Designing a minibinder against an Asp23/Gls24 family protein

A phenylalanine on one of the target's strands offers a binder both an aromatic ring to lean on and a backbone to pair with. The target is an Asp23/Gls24 family envelope stress response protein from Micrococcales, and the binder is a 63-residue minibinder with two helices and two strands. All structures and effects on binding here come from computer prediction, not measurement.

Target sequence: MSVAQTDGPTTVAGATVVEARALHRLALGIVRDAARVGIDDVSVQLADRRGDLRVSVEVPVVLSRQGTDPVSARADAVRDAVVQGMRDLAARHVGAVDVRFAGVRRETERRVA

Starting binder: MSRFEIEALIRRYERLLERFLEENEFFWFSEEDGGRPGPRASPEQVDQLDAMIAALERLLEAL

This is the structural model for those sequences.
Amino acid sequence: MSVAQTDGPTTVAGATVVEARALHRLALGIVRDAARVGIDDVSVQLADRRGDLRVSVEVPVVLSRQGTDPVSARADAVRDAVVQGMRDLAARHVGAVDVRFAGVRRETERRVA
Amino acid sequence: MSRFEIEALIRRYERLLERFLEENEFFWFSEEDGGRPGPRASPEQVDQLDAMIAALERLLEAL
């Protein structure tokens, strides 16, 4: 059975629709914080594979004048945050995280205007 | 180099980065899946474009 083609939020086996929406919202918040992007720039999809979650994440490359970590390190940070956050806050085991970079955004500015 | 020229370069590199990400499906796998195709170009190309844009933006700020 292939789950690599998940489109949008999916029903997570063993969970109600309400629980699936809560898990999706939690994952969005975790990724937003880890990738330092606006909530409108994050896409997350969840699939359940025999009790393990597969989490697919899409975020932009964020540009910063101070410079940023390599994209491999950013992807690892997102993966680690998702694995730890879902375990700690939702008692769910994450078996796989895919991180895709799509689009470019500037870091949310803290300019003195 | 003028402010206008620096701004034009920044926009050009941003568009190149956007196209690069679209054309190469740049992403990371967990080890569980074993192997869908990863990016065809190295992450260093993304990191180099990111660094070039940051340097140009710092130059622009110094004007």

That phenylalanine is target F101. The site also includes the nonpolar V61, L63, V71 and V104 and the charged R65, R74, D98 and R106. Each step makes one or more replacements in the template, meaning the best binder so far.

Step 1. Binder F27, in the first strand, rests against target R100. Briefly, what does F27W do to binding? Prediction: Essentially nothing, and the template stays. The larger ring reaches target D98 and V99 as well as R100, but the extra coverage apparently adds little.

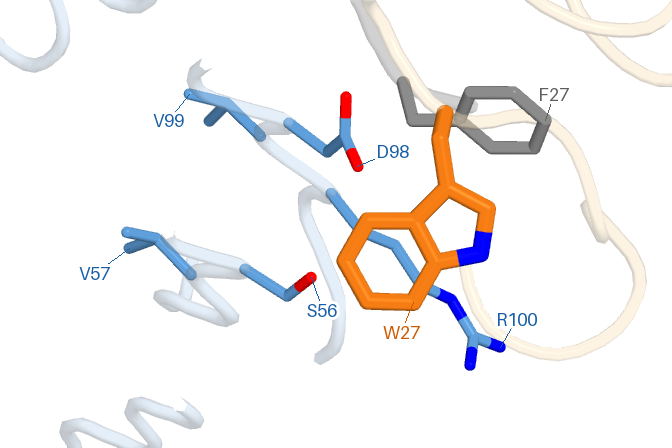
F27W beside target D98, V99 and R100, with the old side chain in gray, the new one in orange and target residues in blue. Here and below, any dashes link polar atoms that lie close in one sampled model; some don't hold up in repeat predictions, and the text doesn't count them.

Step 2. In the binder's first helix, E18 lies against target V104 and L21 against target V61. May I ask whether E18L/L21I is bad news for binding? Prediction: Yes, it is, and the pair is dropped. The variant cannot be placed reliably on the target. Isoleucine branches close to the backbone and may fit this helix less well than leucine, though either replacement could be responsible.

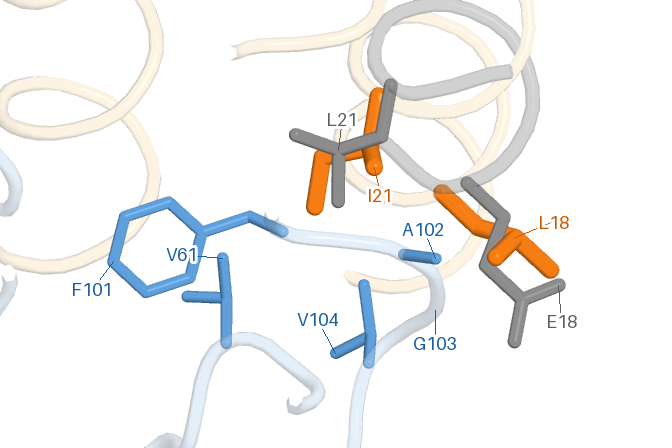
E18L/L21I with target V61, F101 and V104.

Step 3. Binder F26, in a loop, touches target V71 and F101 and shares a backbone hydrogen bond with the latter. Binder R36, in the second strand, has no steady partner, while E57, in the second helix, meets target R65 and forms a salt bridge with R106. How does F26Y/R36L/E57V bind compared with the template? Prediction: About as well, so it is not kept. Y26 only grazes target V99 and R100, L36 stays free, and V57 retains target R65. New contacts, from binder F29 to target A75 and binder E32 to target R54, may offset the losses.

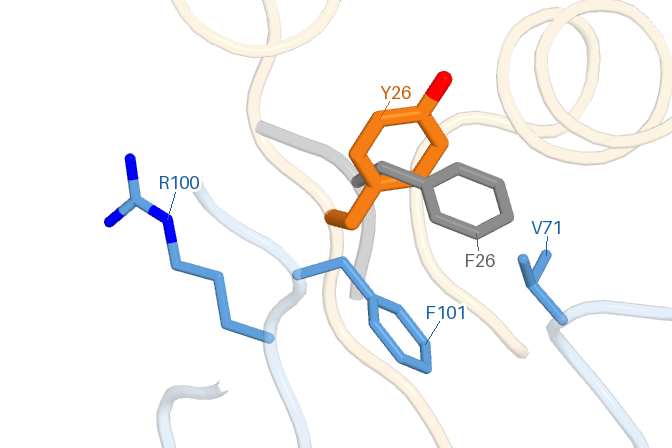
F26Y with target V71, R100 and F101.

Step 4. Binder D33, in a loop, forms salt bridges with target R49 and R54. In short, how does D33R affect binding? Prediction: No real effect, and the template stands. R33 holds no steady contact. Since even a charge reversal is tolerated, these bridges probably contribute little.

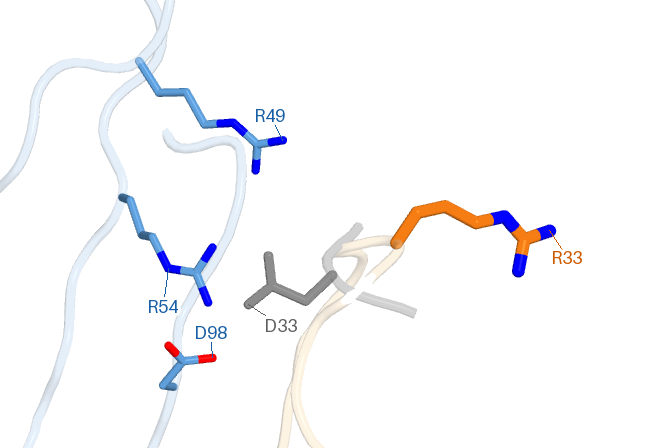
D33R with target R49, R54 and D98.

Step 5. Binder L21 sits against target V61, and the binder's loop residue E32 just brushes target G95. Would L21F/E32Q be bad news for binding? Prediction: Yes, binding weakens, and neither replacement is kept. No dependable arrangement of the complex emerges. The ring may be too bulky for the space beside V61, although E32Q is not ruled out.

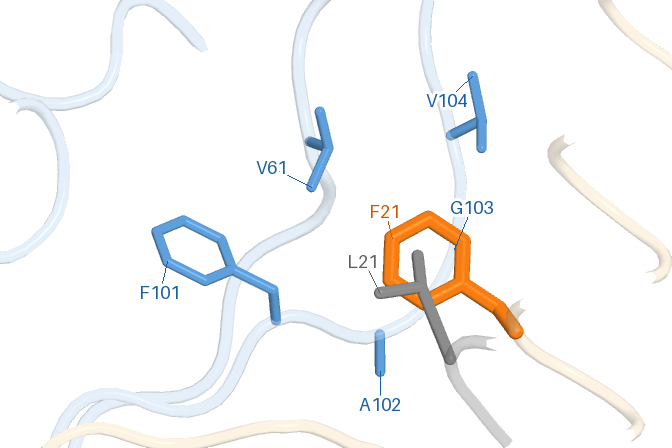
L21F with target V61, F101 and G103.

Step 6. In the first helix, binder E14 touches target L63 and pairs with the charge of R106, while binder L21 meets target V61. How does E14Y/L21E compare with the template? Prediction: It binds far more weakly and is discarded. Its position on the target is uncertain. Putting a carboxylate against a nonpolar patch and removing a salt bridge could both be costly.

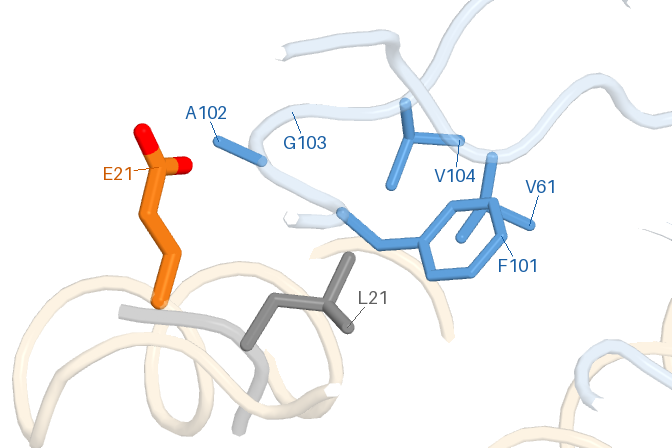
L21E, with the variant laid onto the earlier design's pose, near target V61, F101 and V104.

Step 7. Binder F26 lies against target V71 and F101, and binder D33 bridges to target R49 and R54. Briefly, F26R/D33Q and binding? Prediction: Greatly impaired, so the template stays. No trustworthy bound structure results. Position 33 has already tolerated arginine, so the likelier cause is the charge at 26, where a ring used to cover nonpolar side chains.

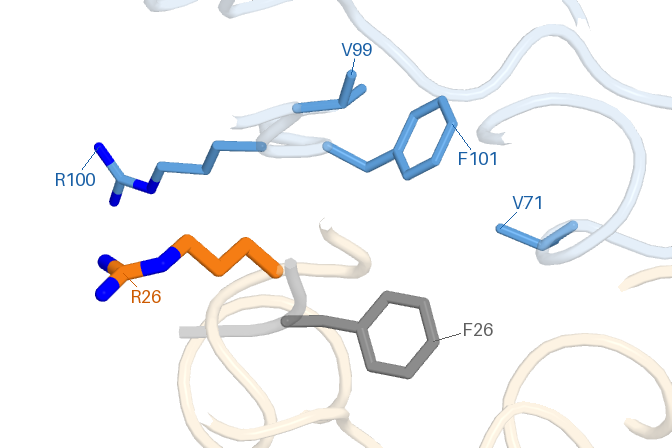
F26R with target V71, V99 and F101.

Step 8. In the second helix, binder D47 touches target P70 and hydrogen-bonds to the backbone of V71, while binder R58 skims target R65 and Q66. Binder R36 has no lasting contact. Could you tell me whether R36F/D47L/R58W harms binding? Prediction: Yes, severely, and all three are dropped. The binder finds no clear placement. Leucine cannot make the aspartate's hydrogen bond, which is one plausible cause, but the two new aromatic rings may also matter.

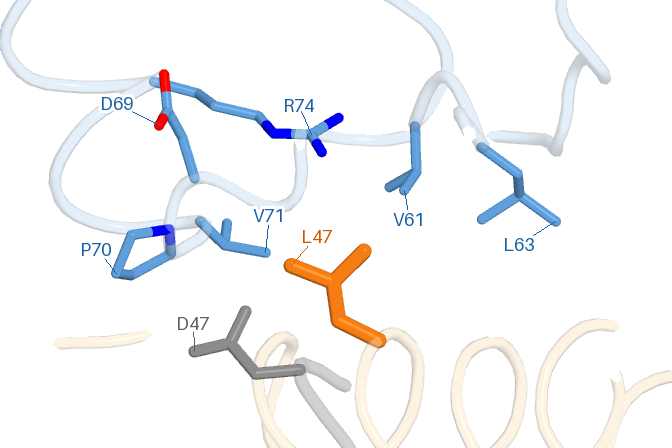
D47L with target P70, V71 and R74.

Step 9. Binder L21 contacts target V61, and binder D50, in the second helix, hydrogen-bonds to target T68 and forms a salt bridge with R74. How well does L21Y/D50A bind relative to the template? Prediction: Much more weakly, and it is set aside. The modelled complex is too uncertain to show contacts. Tyrosine may crowd position 21, and alanine can make neither of the aspartate's polar bonds.

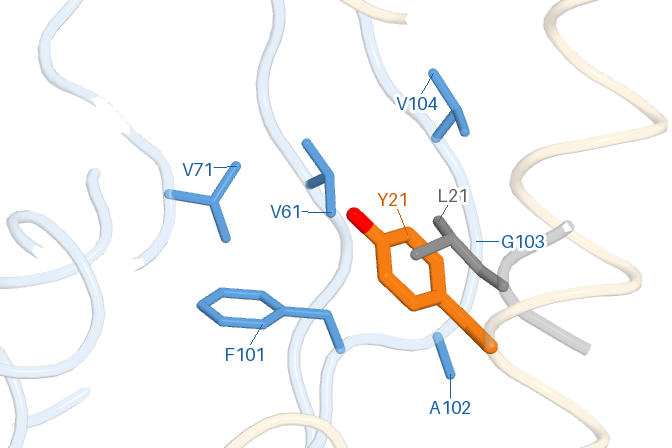
L21Y with target V61, V71, F101 and V104.

Step 10. Binder D33 pairs with target R49 and R54. What does D33N do to binding? Prediction: Little, and the template is unchanged. N33 has no stable partner, while binder E32 picks up a salt bridge with target R54. The neighbouring acid may be standing in for the lost one.

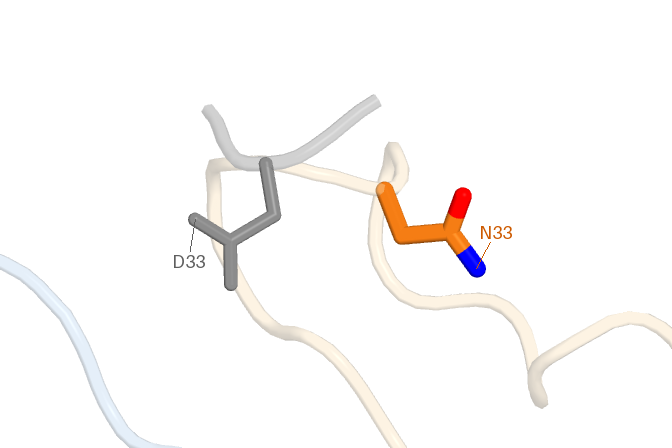
D33N, with the old binder laid onto the new pose and no target residue close enough to be drawn.

Step 11. Binder W28, in the first strand, rests on target S72 and A75 and pairs its backbone with that of V99. Is W28L bad news for binding? Prediction: No, neither good nor bad, so tryptophan stays. L28 keeps the same contacts and backbone bond, suggesting that a smaller nonpolar side chain suffices in this template.

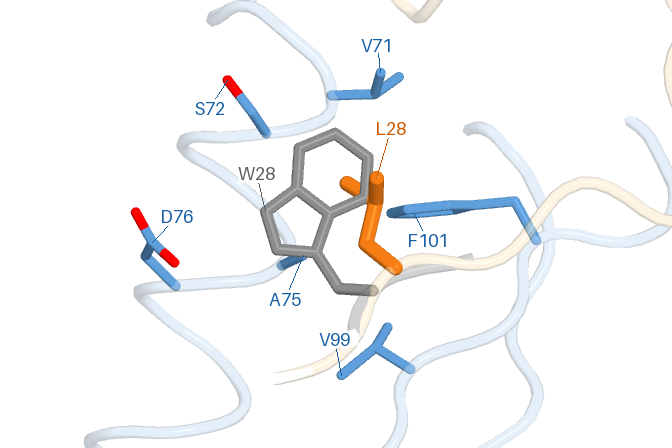
W28L with target S72, A75 and V99.

Step 12. Binder F29, in the first strand, lightly touches target V97 and D98, and binder D33 bridges to target R49 and R54. How does F29M/D33Q bind next to the template? Prediction: Much the same, and it is not adopted. M29 settles against target D98, Q33 loses the bridges, and binder L21 gains target F101. Once more, the charge at 33 seems dispensable.

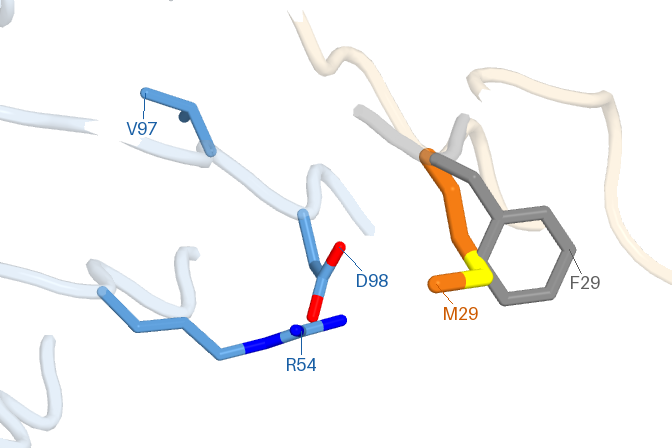
F29M with target R54, V97 and D98.

Step 13. Binder E32 makes only glancing contact with target G95. Briefly, E32L and binding? Prediction: No appreciable change, and the template stays. Leucine sits more fully against G95, but glycine has no side chain and probably offers little surface to bury.

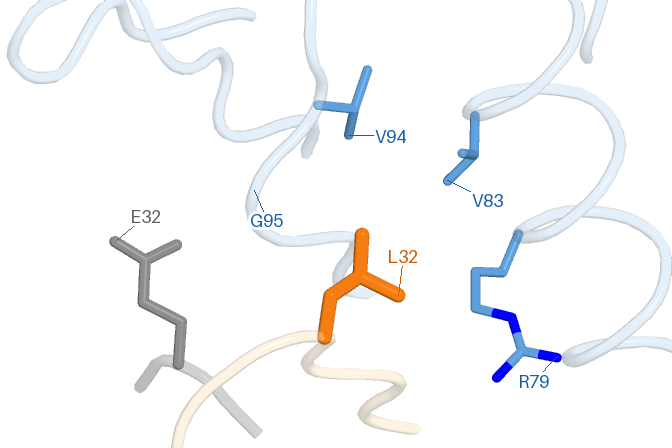
E32L, with the old binder laid onto the new pose, near target R79, V83, V94 and G95.

Step 14. Binder W28 lies on target S72 and A75 and bonds to the backbone of V99. In the second helix, binder R58 grazes target R65 and Q66, and binder E61 forms a salt bridge with that R65. May I ask whether W28N/R58T/E61Q hurts binding? Prediction: Yes, it does, and the set is dropped. No reliable binding geometry is found. Small, polar asparagine may fail where leucine sufficed, although the changes in the helix could also contribute.

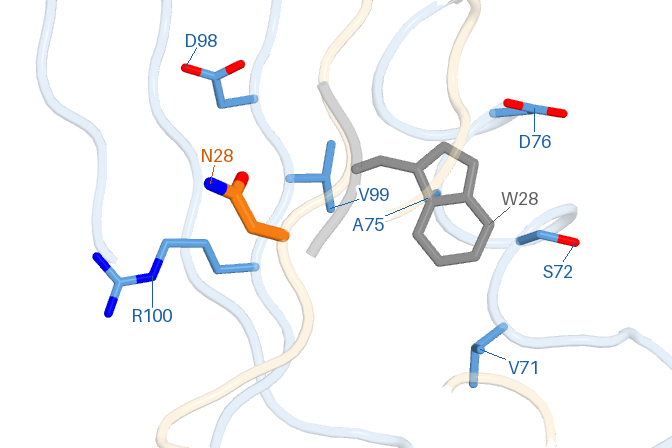
W28N with target S72, A75 and V99.

Step 15. On the binder's strands, F27 leans on target R100, F29 brushes target V97 and D98, and P37 has no steady contact. How does F27T/F29R/P37F bind compared with the template? Prediction: More tightly, and it becomes the template. T27 still meets target R100, R29 lies against target D98, and F37 reaches target V71, S72 and F101. Binder W28 gains target D76, R79 and V99. A new ring on nonpolar surface and a positive charge beside an aspartate both make chemical sense, but their shares cannot be separated.

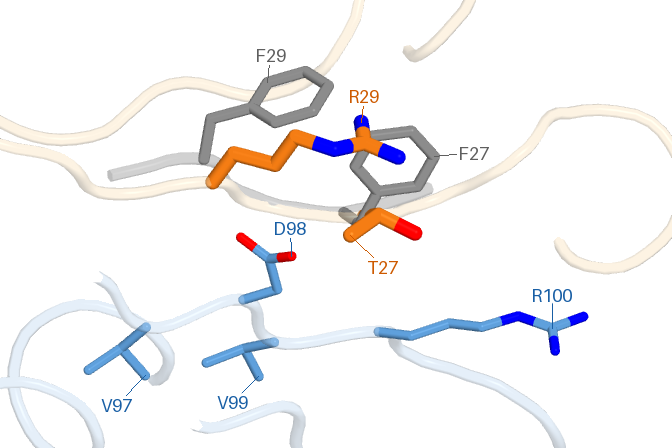
F27T/F29R with target V97, D98, V99 and R100.

Step 16. Binder F26 holds target F101 through both packing and a backbone hydrogen bond. In brief, what does F26Y alone do to binding? Prediction: Impairs it, so phenylalanine stays. Y26 keeps the bond but loses the packing. Binder W28 trades target D76, R79 and V99 for S72 and F101, and binder E32 hydrogen-bonds to target H93. The hydroxyl may suit this nonpolar spot poorly, though its tolerance in step 3 suggests that the cost depends on the surrounding residues.

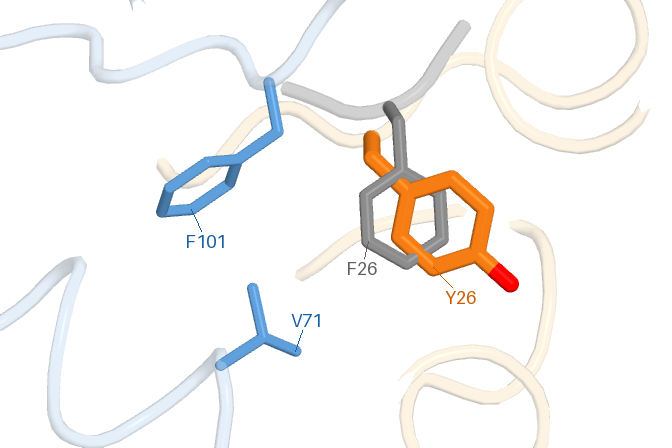
F26Y with target V71 and F101.

Step 17. Binder G38, in the second strand, has no regular target contact, while binder E61 lies against target R65 in a salt bridge. Would G38A/E61A be bad news for binding? Prediction: No, it is good news, and both join the template. Neither alanine steadily touches the target, but binder W28 moves from target D76, R79 and V99 to V71, S72 and F101. A similar move accompanied the loss in step 16, so the contacts do not explain the gain. Alanine might stiffen the strand or favor the helix.

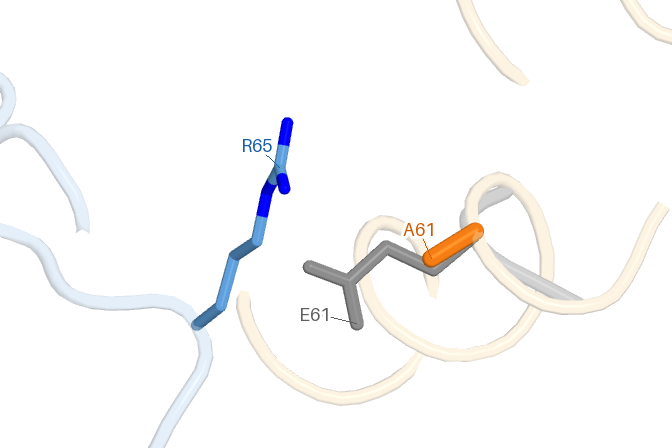
E61A with target R65.

Step 18. Binder L56, in the second helix, makes no sustained contact with the target. How does L56I bind relative to the template? Prediction: More tightly, and it is carried forward. I56 reaches target L63 as the binder shifts. Binder E7 gains a salt bridge with target R106, and binder L21 adds target F101 and G103. Meanwhile binder F26 stops packing against target V71 and F101, and binder T27 leaves target R100. The benefit probably comes from this reseating as much as from the isoleucine's own contact.

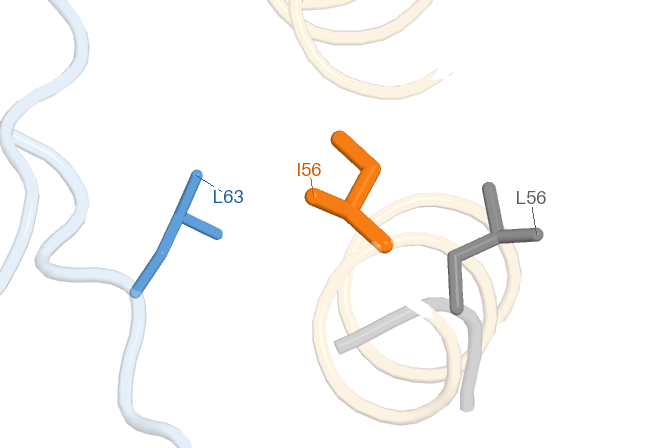
L56I, with the old binder laid onto the new pose, beside target L63.

Step 19. Binder E18 rests on target V104. Binder E57 now touches target L63, S64 and T68, hydrogen-bonds to the S64 backbone and forms a salt bridge with R74. Briefly, E18L/E57N and binding? Prediction: Sharply impaired, and the template stays. The binder sits differently, with L18 on target L63, R65 and R106, and N57 on target R100 and F101, bonded to the F101 backbone. Shorter, neutral asparagine probably cannot maintain the network that glutamate has acquired since step 3, when valine was tolerated. However, E18L also features in the loss at step 2 and may share the blame.

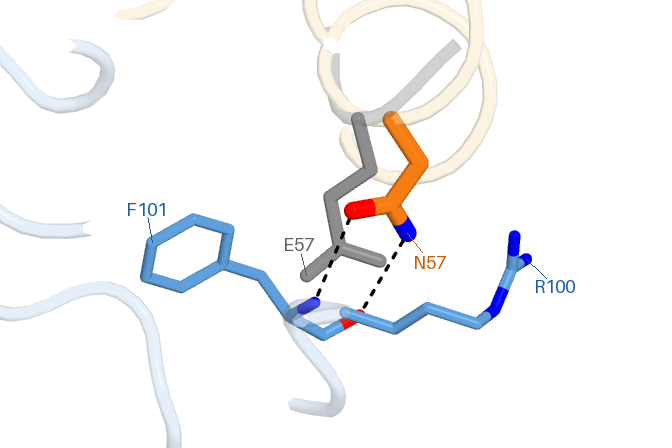
E57N, with the old binder laid onto the new pose, near target R100 and F101.

The best design overall is the template from step 18, carrying F27T/F29R/P37F/G38A/L56I/E61A. It is predicted to bind far better than the starting binder, with a confidently modelled interface.

Final binder: MSRFEIEALIRRYERLLERFLEENEFTWRSEEDGGRFAPRASPEQVDQLDAMIAAIERLLAAL

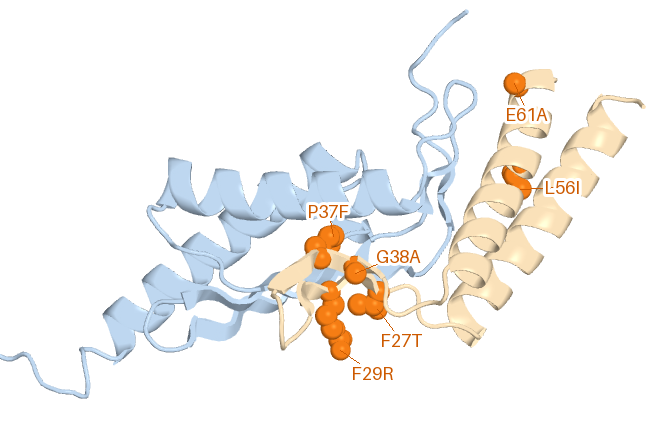
The whole final complex, with the target in pale blue, the binder in pale orange and the side chains that differ from the start as orange spheres.

The predictions favor a binder that pairs its backbone with the target's strand and covers the nonpolar surface around it. Binder F26 and W28 supply the backbone bonds, to target F101 and V99 respectively. The ring of W28 covers target V71, S72, A75 and F101, while binder F37 ends up against target A75, D76, R79, V97 and V99. Phenylalanine is favored at 26 and a nonpolar side chain at 28, where leucine also serves in the starting design. From the helices, the aliphatic binder residues L17, L21, L49, I53, I56 and L60 together cover target V61, L63, V71 and V104. Isoleucine at 56 is the only predicted gain traced to a single replacement.

Around this core, the favored design matches charges: binder E7 and E14 with target R106, binder E57 with target R74, and binder R29 with target D98. Binder D50 hydrogen-bonds to the backbone of target V71. Not every salt bridge appears necessary, since those from binder positions 33 and 61 can be given up, and extra contact at 27 or 32 brings no predicted gain.

The predictions argue against tyrosine at binder position 26 once the strands are remodelled. With less certainty, because these replacements come in combinations, they also argue against a charge at 21 or 26, an aromatic ring or isoleucine at 21, asparagine at 28, and removing the helix acids at 14, 18, 47, 50 or, in the final arrangement, 57.